# Side-chain replacements in a minibinder against a DUF4160 domain-containing protein

## The starting design and its footprint

The starting design is a helical minibinder of 78 residues that lays its first and third helices against a DUF4160 domain-containing protein from Sphingosinicellaceae. The target sequence may represent just one domain of that protein.

Target: MPTIHRQAGWRFHFYSGDHPPPHVHAEKDGAEARFDLLPVRLTRNDGVRARDLEWLQTVIEAQATEFEKAWHGFFGTSGPSR

Starting design: MEDWREAVLRAARIMDEFMENGPSEESARKFLRLVERERRRVERNPNISEEGKRKVRRLIRIHVEMMRDMMREAEENQ

Predicted complex (target, then binder):
């Protein structure tokens, strides 16, 4: 499971079996949230408090282009349909 | 990249430095000094939209709260 970024104790990563649309998982201390990248939008929350979700939204928005590149670099080199 | 996005990334590095140094009165003072300098830089930048400034203000506020939480946690573990 590739970690693509770390910030303020959060780990941003993909799961090897993830599928489109491009999204990122953010994890800290057993809590996890999932955000789409196109546009950046919370799609799943497992234990992350509202303050941290606001923080994650902003940080992911600031880096969405780089996370999107990482997604396509990891999943899209063989030409996935979507 | 938009100027607010760069400000977010600079603020994030300030937070990372605090976490790397570990919670202490010295690291907290340095953190607050760097955050205030970043806040002033952003507020005075005419190329950042009001919406962008609001995003950076919110992020900085949350970073201060995170720093306070880490300081409190370290004190409780002594």
């Amino acid at each position: 499971m590739p970690t693509i970024h770390r910030q303020a104790g959060w780990r941003f990563h993909f799961y090897s079996g993830d599928h489109p649309p491009p999204h990122v998982h953010a994890e800290k201390d057993g809590a996890e949230a999932r955000f789409d990248l196109l546009p950046v939008r919370l799609t799943r929350n497992d234990g992350v408090r509202a303050r941290d979700l606001e923080w994650l939204q902003t940080v992911i928005e600031a880096q969405a282009t780089e996370f999107e590149k990482a997604w396509h670099g990891f999943f899209g080199t063989s030409g996935p349909s979507r | 990249m938009e100027d607010w996005r760069e400000a977010v990334l600079r603020a994030a590095r300030i937070m990372d430095e605090f976490m790397e140094n570990g919670p202490s009165e010295e690291s907290a003072r340095k953190f607050l000094r760097l955050v205030e300098r970043e806040r002033r830089r952003v507020e005075r930048n005419p190329n950042i939209s009001e919406e962008g400034k609001r995003k950076v203000r919110r992020l900085i506020r949350i970073h201060v709260e995170m720093m306070r939480d880490m300081m409190r946690e370290a004190e409780e573990n002594q």

Nothing here has been tested at the bench, and all structures and effects on binding are computed predictions.

The binder covers a helical stretch of the target from R51 to E66, together with strand residue Q7 and loop residue A8. On binder helix 1, W4, R5 and V8 gather around target A62, and L9 rests on target Q63. Farther along, A12, D16 and M19 meet target Q7 and A8. On binder helix 3, L59, I62, H63 and M66 surround target W55. Salt bridges flank this cluster, joining binder K55 to target E61, and binder E65 and D69 to target R51.

Each step makes one or more replacements in the binder and is compared with the reference, the best design up to that point.

## Helix 3 and the surface around target Q7, W55 and A62

Step 1 makes the replacement G52->N, which is favored by the calculation and enters the reference. Neither residue at this helix 3 position keeps a steady contact with the target, so the interface does not explain the gain. One possibility is that exchanging a flexible glycine steadies the local backbone.

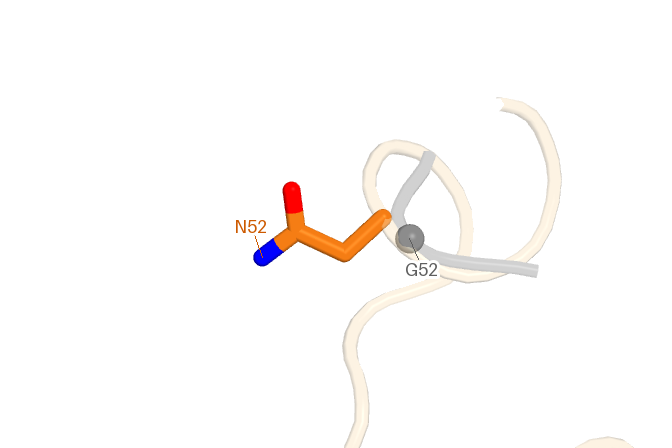
The G52->N site has no target residue close enough to draw; in close-ups the old side chain is gray, the new one orange and target residues blue. Only one of the repeated predictions is pictured each time, with dashes for its possible hydrogen bonds; the discussion ignores those that don't recur across predictions.

Step 2 combines A12->L, H63->A and V64->L, and the variant is predicted to bind better. All three are carried forward. Binder A12 touches only target Q7, to which it also makes a backbone hydrogen bond. Leucine lacks that bond but extends across target Q7, W55 and V59, a largely hydrophobic surface. On helix 3, A63 gives up the histidine's hydrogen bond and packing with target W55, while position 64 has no lasting target contact before or after. Binder D16 also loses its hydrogen bond to the backbone of target A8. The gain cannot be assigned to any single replacement.

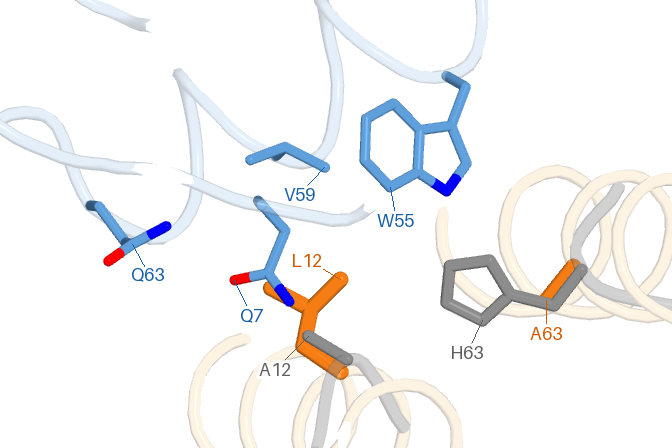
A12->L and H63->A are shown with target Q7, W55, V59 and Q63.

In step 3, D16->R scores far below the reference and is dropped. The arginine on helix 1 still hydrogen-bonds to target Q7. Elsewhere, binder M15 gains contact with target W55, and binder E65 no longer lies against target R51. These modest shifts hardly account for so large a loss. A long, positive side chain may be poorly suited to a site near target R6.

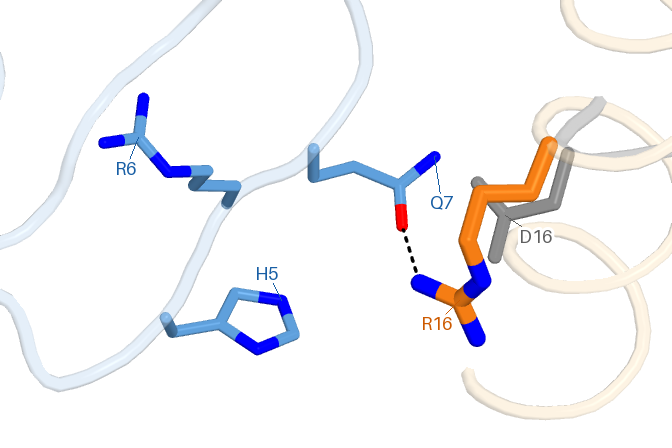
D16->R is shown beside target H5, R6 and Q7.

Step 4 pairs R5->W with M66->F and is strongly disfavored by the calculation, so the reference stands. In the reference, binder R5 lies against target A62 and binder M66 against target W55. The variant cannot be placed reliably on the target, which leaves its contacts unknown. Rigid aromatic rings may fit poorly where flexible chains sit, though either replacement could be responsible.

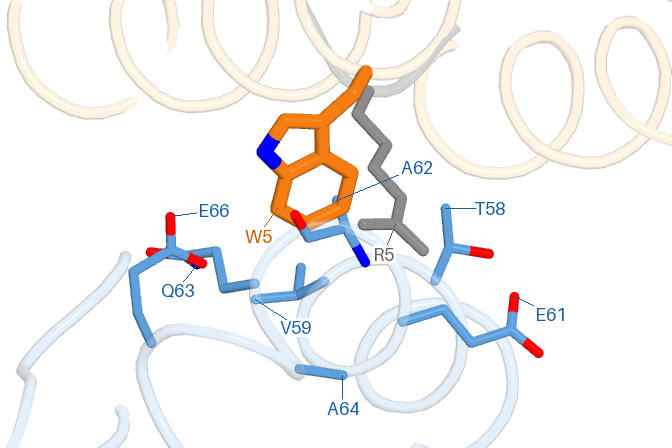
R5->W is shown with the variant laid onto the earlier design's pose, among target T58, V59, E61, A62, Q63, A64 and E66.

Step 5, the reversion L12->A, scores about level with the reference, which keeps L12. Alanine lets go of target W55 and V59 but recovers the backbone hydrogen bond to target Q7. Its neighbors appear to compensate, as binder L9, M15 and D16 settle against target A62, W55 and Q7, respectively. The leucine's broader reach is therefore not needed to hold the gain of step 2.

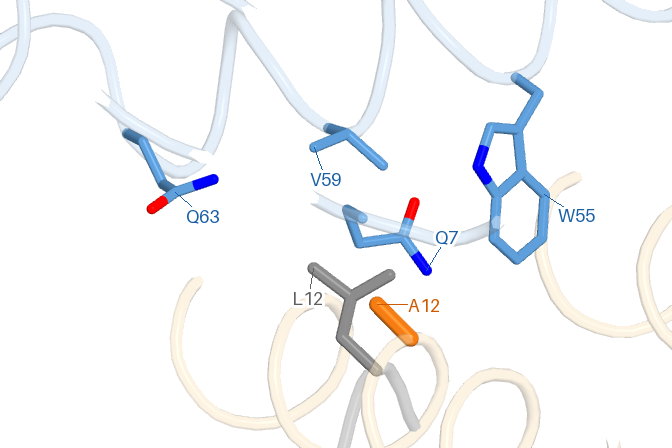
L12->A is shown facing target Q7, W55, V59 and Q63.

## The amino terminus and the face of helix 1

In step 6, M1->N is predicted to diminish binding and is not retained. Binder M1, in the loop before helix 1, only grazes target E66, and asparagine makes no persistent contact. So faint an interaction is a weak explanation for the loss, and an effect on the start of the helix is also possible.

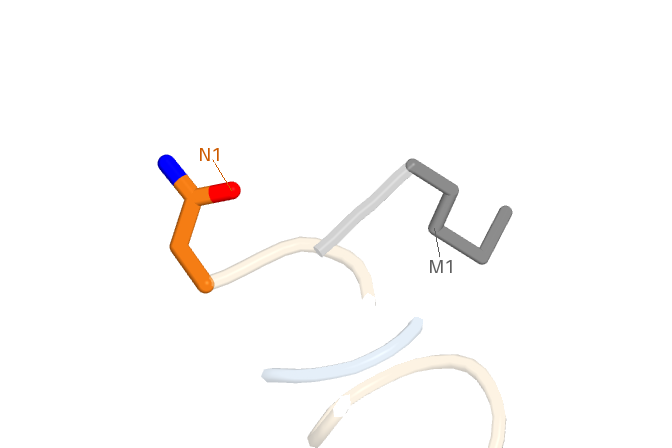
M1->N is shown with the old binder laid onto the new pose and no target residue near enough to draw.

Step 7 introduces L9->M and leaves predicted binding essentially unchanged, so L9 stays. Both side chains rest on target Q63. They are hydrophobic and similar in volume, which suggests that this contact does not depend on the branched shape of leucine.

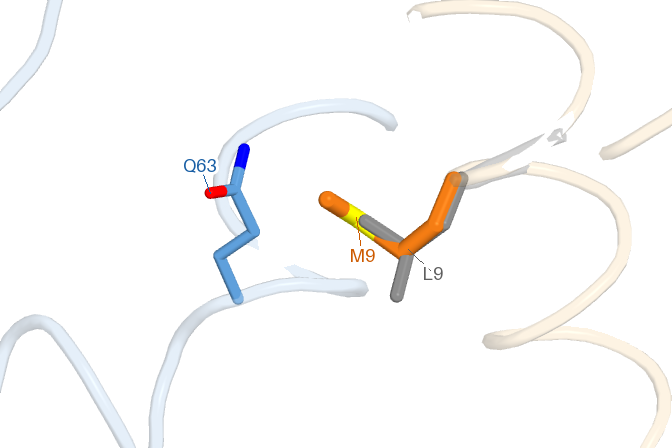
L9->M is shown next to target Q63.

With V8->I and D16->N, step 8 is predicted to bind far worse, and neither replacement is kept. Isoleucine retains the valine's contact with target A62 and adds target T58, while asparagine preserves the hydrogen bond to target Q7. The contacts thus offer no clear cause. The extra bulk at position 8 may crowd the target helix, or the negative charge at position 16 may matter, as step 3 also suggests.

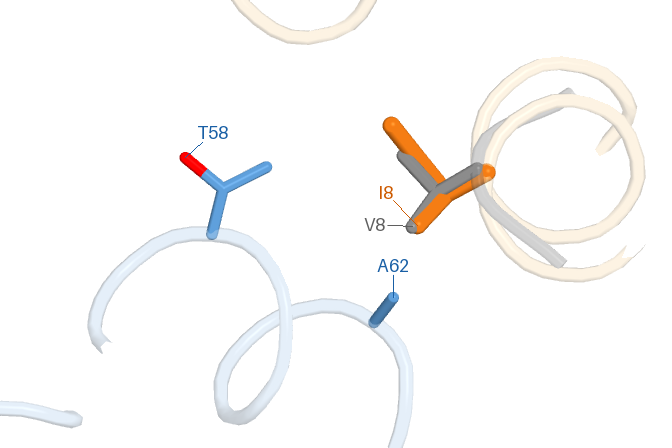
V8->I is shown against target T58 and A62.

Step 9 joins D16->E with R61->W and is neither favored nor disfavored, leaving the reference as it is. Glutamate trades the hydrogen bond to target Q7 for packing against that residue and a hydrogen bond to the backbone of target A8, which binder M15 now touches too. On helix 3, the reference's R61 forms a salt bridge with target E54, whereas tryptophan finds no stable partner. Binder R58 takes over, switching from packing against E54 to a salt bridge with it. Keeping both an acid at position 16 and a positive partner for target E54 may explain the neutral result, although opposing effects could also cancel.

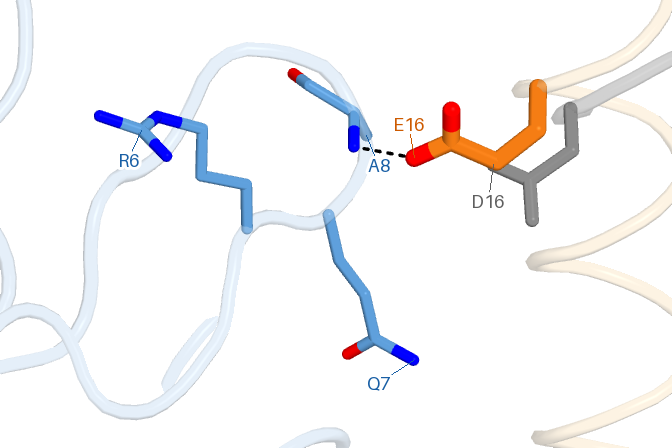
D16->E is shown with target R6, Q7 and A8.

## Along the target helix: R51, E54 and E61

Step 10 makes L9->E and E65->Q, a pair that scores far below the reference and is discarded. No dependable bound arrangement emerges, so only the old contacts can guide interpretation. Binder E65 lies along target R51 and forms a salt bridge that neutral glutamine cannot reproduce. Glutamate at position 9 puts a charge where a hydrophobic side chain meets target Q63. Either change could be costly.

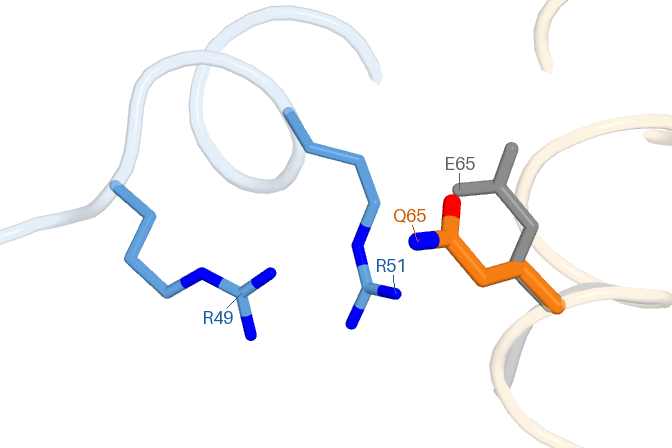
E65->Q is shown near target R49 and R51, with the variant laid onto the earlier design's pose.

In step 11, V8->L and R58->K together are predicted to diminish binding sharply, and both are set aside. The reference has binder V8 against target A62 and binder R58 against target E54, but the variant's placement is too uncertain to assign contacts. As in step 8, a larger residue at position 8 accompanies a large loss, which hints at limited room opposite A62. Neither step isolates that effect.

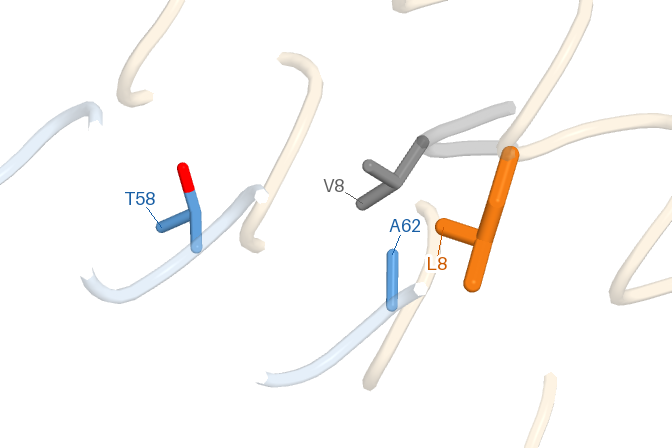
V8->L is shown with target T58 and A62.

Step 12 brings together L12->E, R58->K and E65->M; the calculation strongly disfavors the set, and the reference is unchanged. Binder E12 touches target Q7 and V59, hydrogen-bonds to target H5 and makes a backbone hydrogen bond to Q7, but it loses the leucine's contact with target W55. Binder D16 regains its bond to the backbone of target A8, and binder A63 meets W55. Meanwhile, binder M65 lies on target R51 without the former salt bridge, K58 only brushes target E54 and T58, and binder R61 loses its bridge to E54. The added hydrogen bonds apparently fail to offset the lost charge pairs, the cost of an acid beside hydrophobic V59, or both.

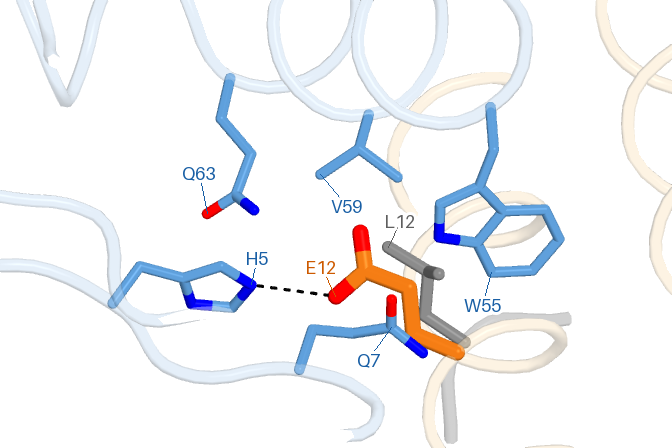
L12->E is shown among target H5, Q7, W55, V59 and Q63.

The variant of step 13, carrying R5->Q and K55->P, is predicted to bind worse and is not adopted. Glutamine keeps the arginine's contact with target A62. Proline loses the lysine's salt bridge to target E61 and merely skims target T58 and E61, while binder R58 gains a hydrogen bond to T58. The missing bridge and proline's tendency to disturb helices are plausible causes, though position 5 may contribute.

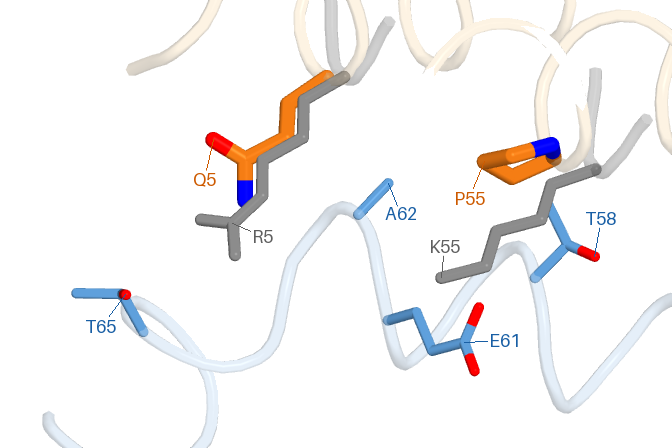
R5->Q and K55->P are shown with target T58, E61, A62 and T65.

## Target W55 and its surroundings

Step 14 combines E51->R with A63->H and is predicted to boost binding, so this variant becomes the reference. The restored histidine hydrogen-bonds to target W55, where alanine has no steady contact. Binder position 51, also on helix 3, engages no target residue consistently in either form. The hydrogen bond is an appealing explanation, but the charge reversal could act through the binder's fold or through longer-range electrostatics. Step 2 also shows that a design can improve while losing this histidine.

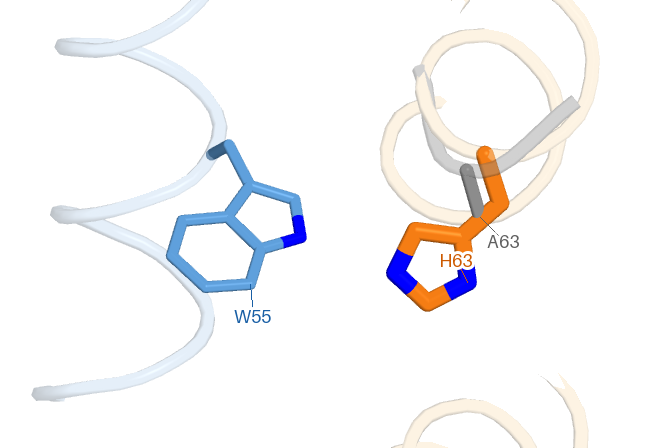
A63->H is shown beside target W55.

In step 15, W4->F with L12->I scores far below this new reference, and neither is carried forward. The smaller phenylalanine stays on target A62 but loses the tryptophan's contact with target E61. Isoleucine meets target Q7, W55 and V59 just as leucine does. On helix 3, however, binder R58 and M66 lose their packing against target E54 and W55, respectively. A changed shape on helix 1, from either replacement, may alter how the whole binder sits.

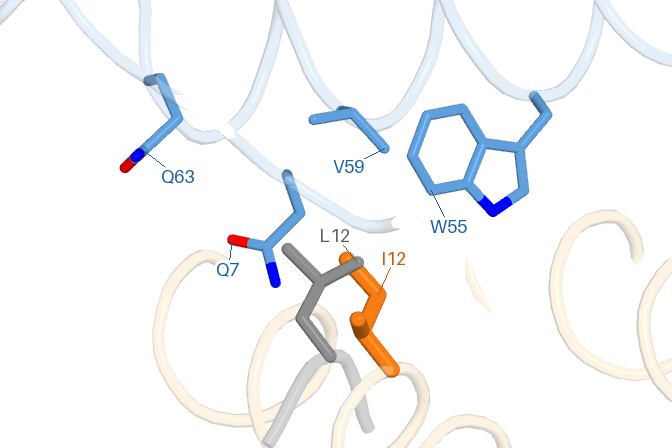
L12->I is shown with target Q7, W55, V59 and Q63.

Step 16 makes the single replacement L59->N, which is disfavored by the calculation, so L59 remains. This helix 3 leucine lies across target W55 and T58, whereas asparagine touches only T58. Binder H63 now leans on W55 and binder R5 hydrogen-bonds to the backbone of target E61, without making up the difference. A small polar amide is probably a poor substitute for a hydrophobic chain against the indole ring.

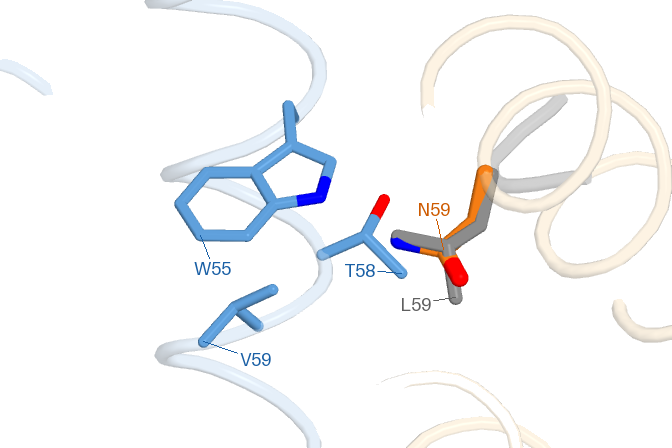
L59->N is shown against target W55, T58 and V59.

## The whole interface

The best design overall is the reference established in step 14. It differs from the start by A12->L, E51->R, G52->N and V64->L, with position 63 returned to histidine. It is predicted to bind far better than the starting design, and its interface is modelled with confidence. Of the changed residues only L12 steadily contacts the target, and its reversion is neutral in step 5, so direct contacts explain the overall gain poorly.

Final design: MEDWREAVLRALRIMDEFMENGPSEESARKFLRLVERERRRVERNPNISERNKRKVRRLIRIHLEMMRDMMREAEENQ

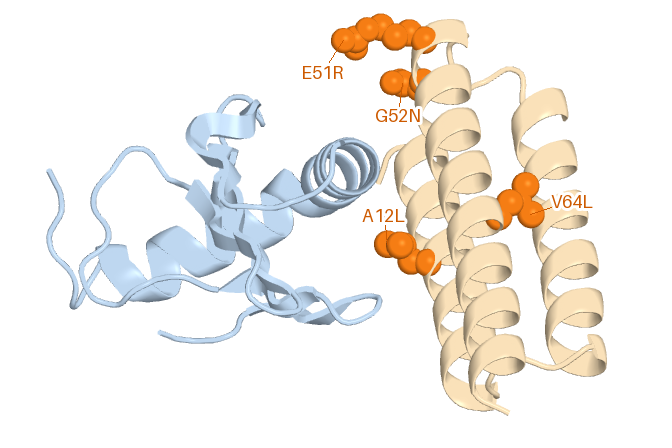
The whole final complex is shown with the target in pale blue, the binder in pale orange and the side chains that differ from the start as orange spheres.

The predictions favor a binder that covers target W55 with hydrophobic side chains and pairs with the charges on either side. Binder L59, I62 and M66 supply the cover, with the most direct evidence for L59, and H63 adds a hydrogen bond. The favored designs place acids at binder positions 65 and 69 opposite target R51, lysine at 55 opposite target E61, and arginine at 58 and 61 near target E54, although R61 can be lost in at least one setting.

On helix 1, the predictions favor keeping W4 and the compact V8 against target A62. They accept leucine or methionine at position 9 and leucine or alanine at 12, and they point to an acid at 16 beside target Q7 and A8.

The clearest choices to avoid, each disfavored on its own, are arginine at binder position 16 and asparagine at 1 or 59. Combined replacements argue more tentatively against larger residues at 8, aromatic rings at 5 and 66, acids at 9 and 12, phenylalanine at 4 with isoleucine at 12, proline at 55, lysine at 58 and a neutral residue at 65.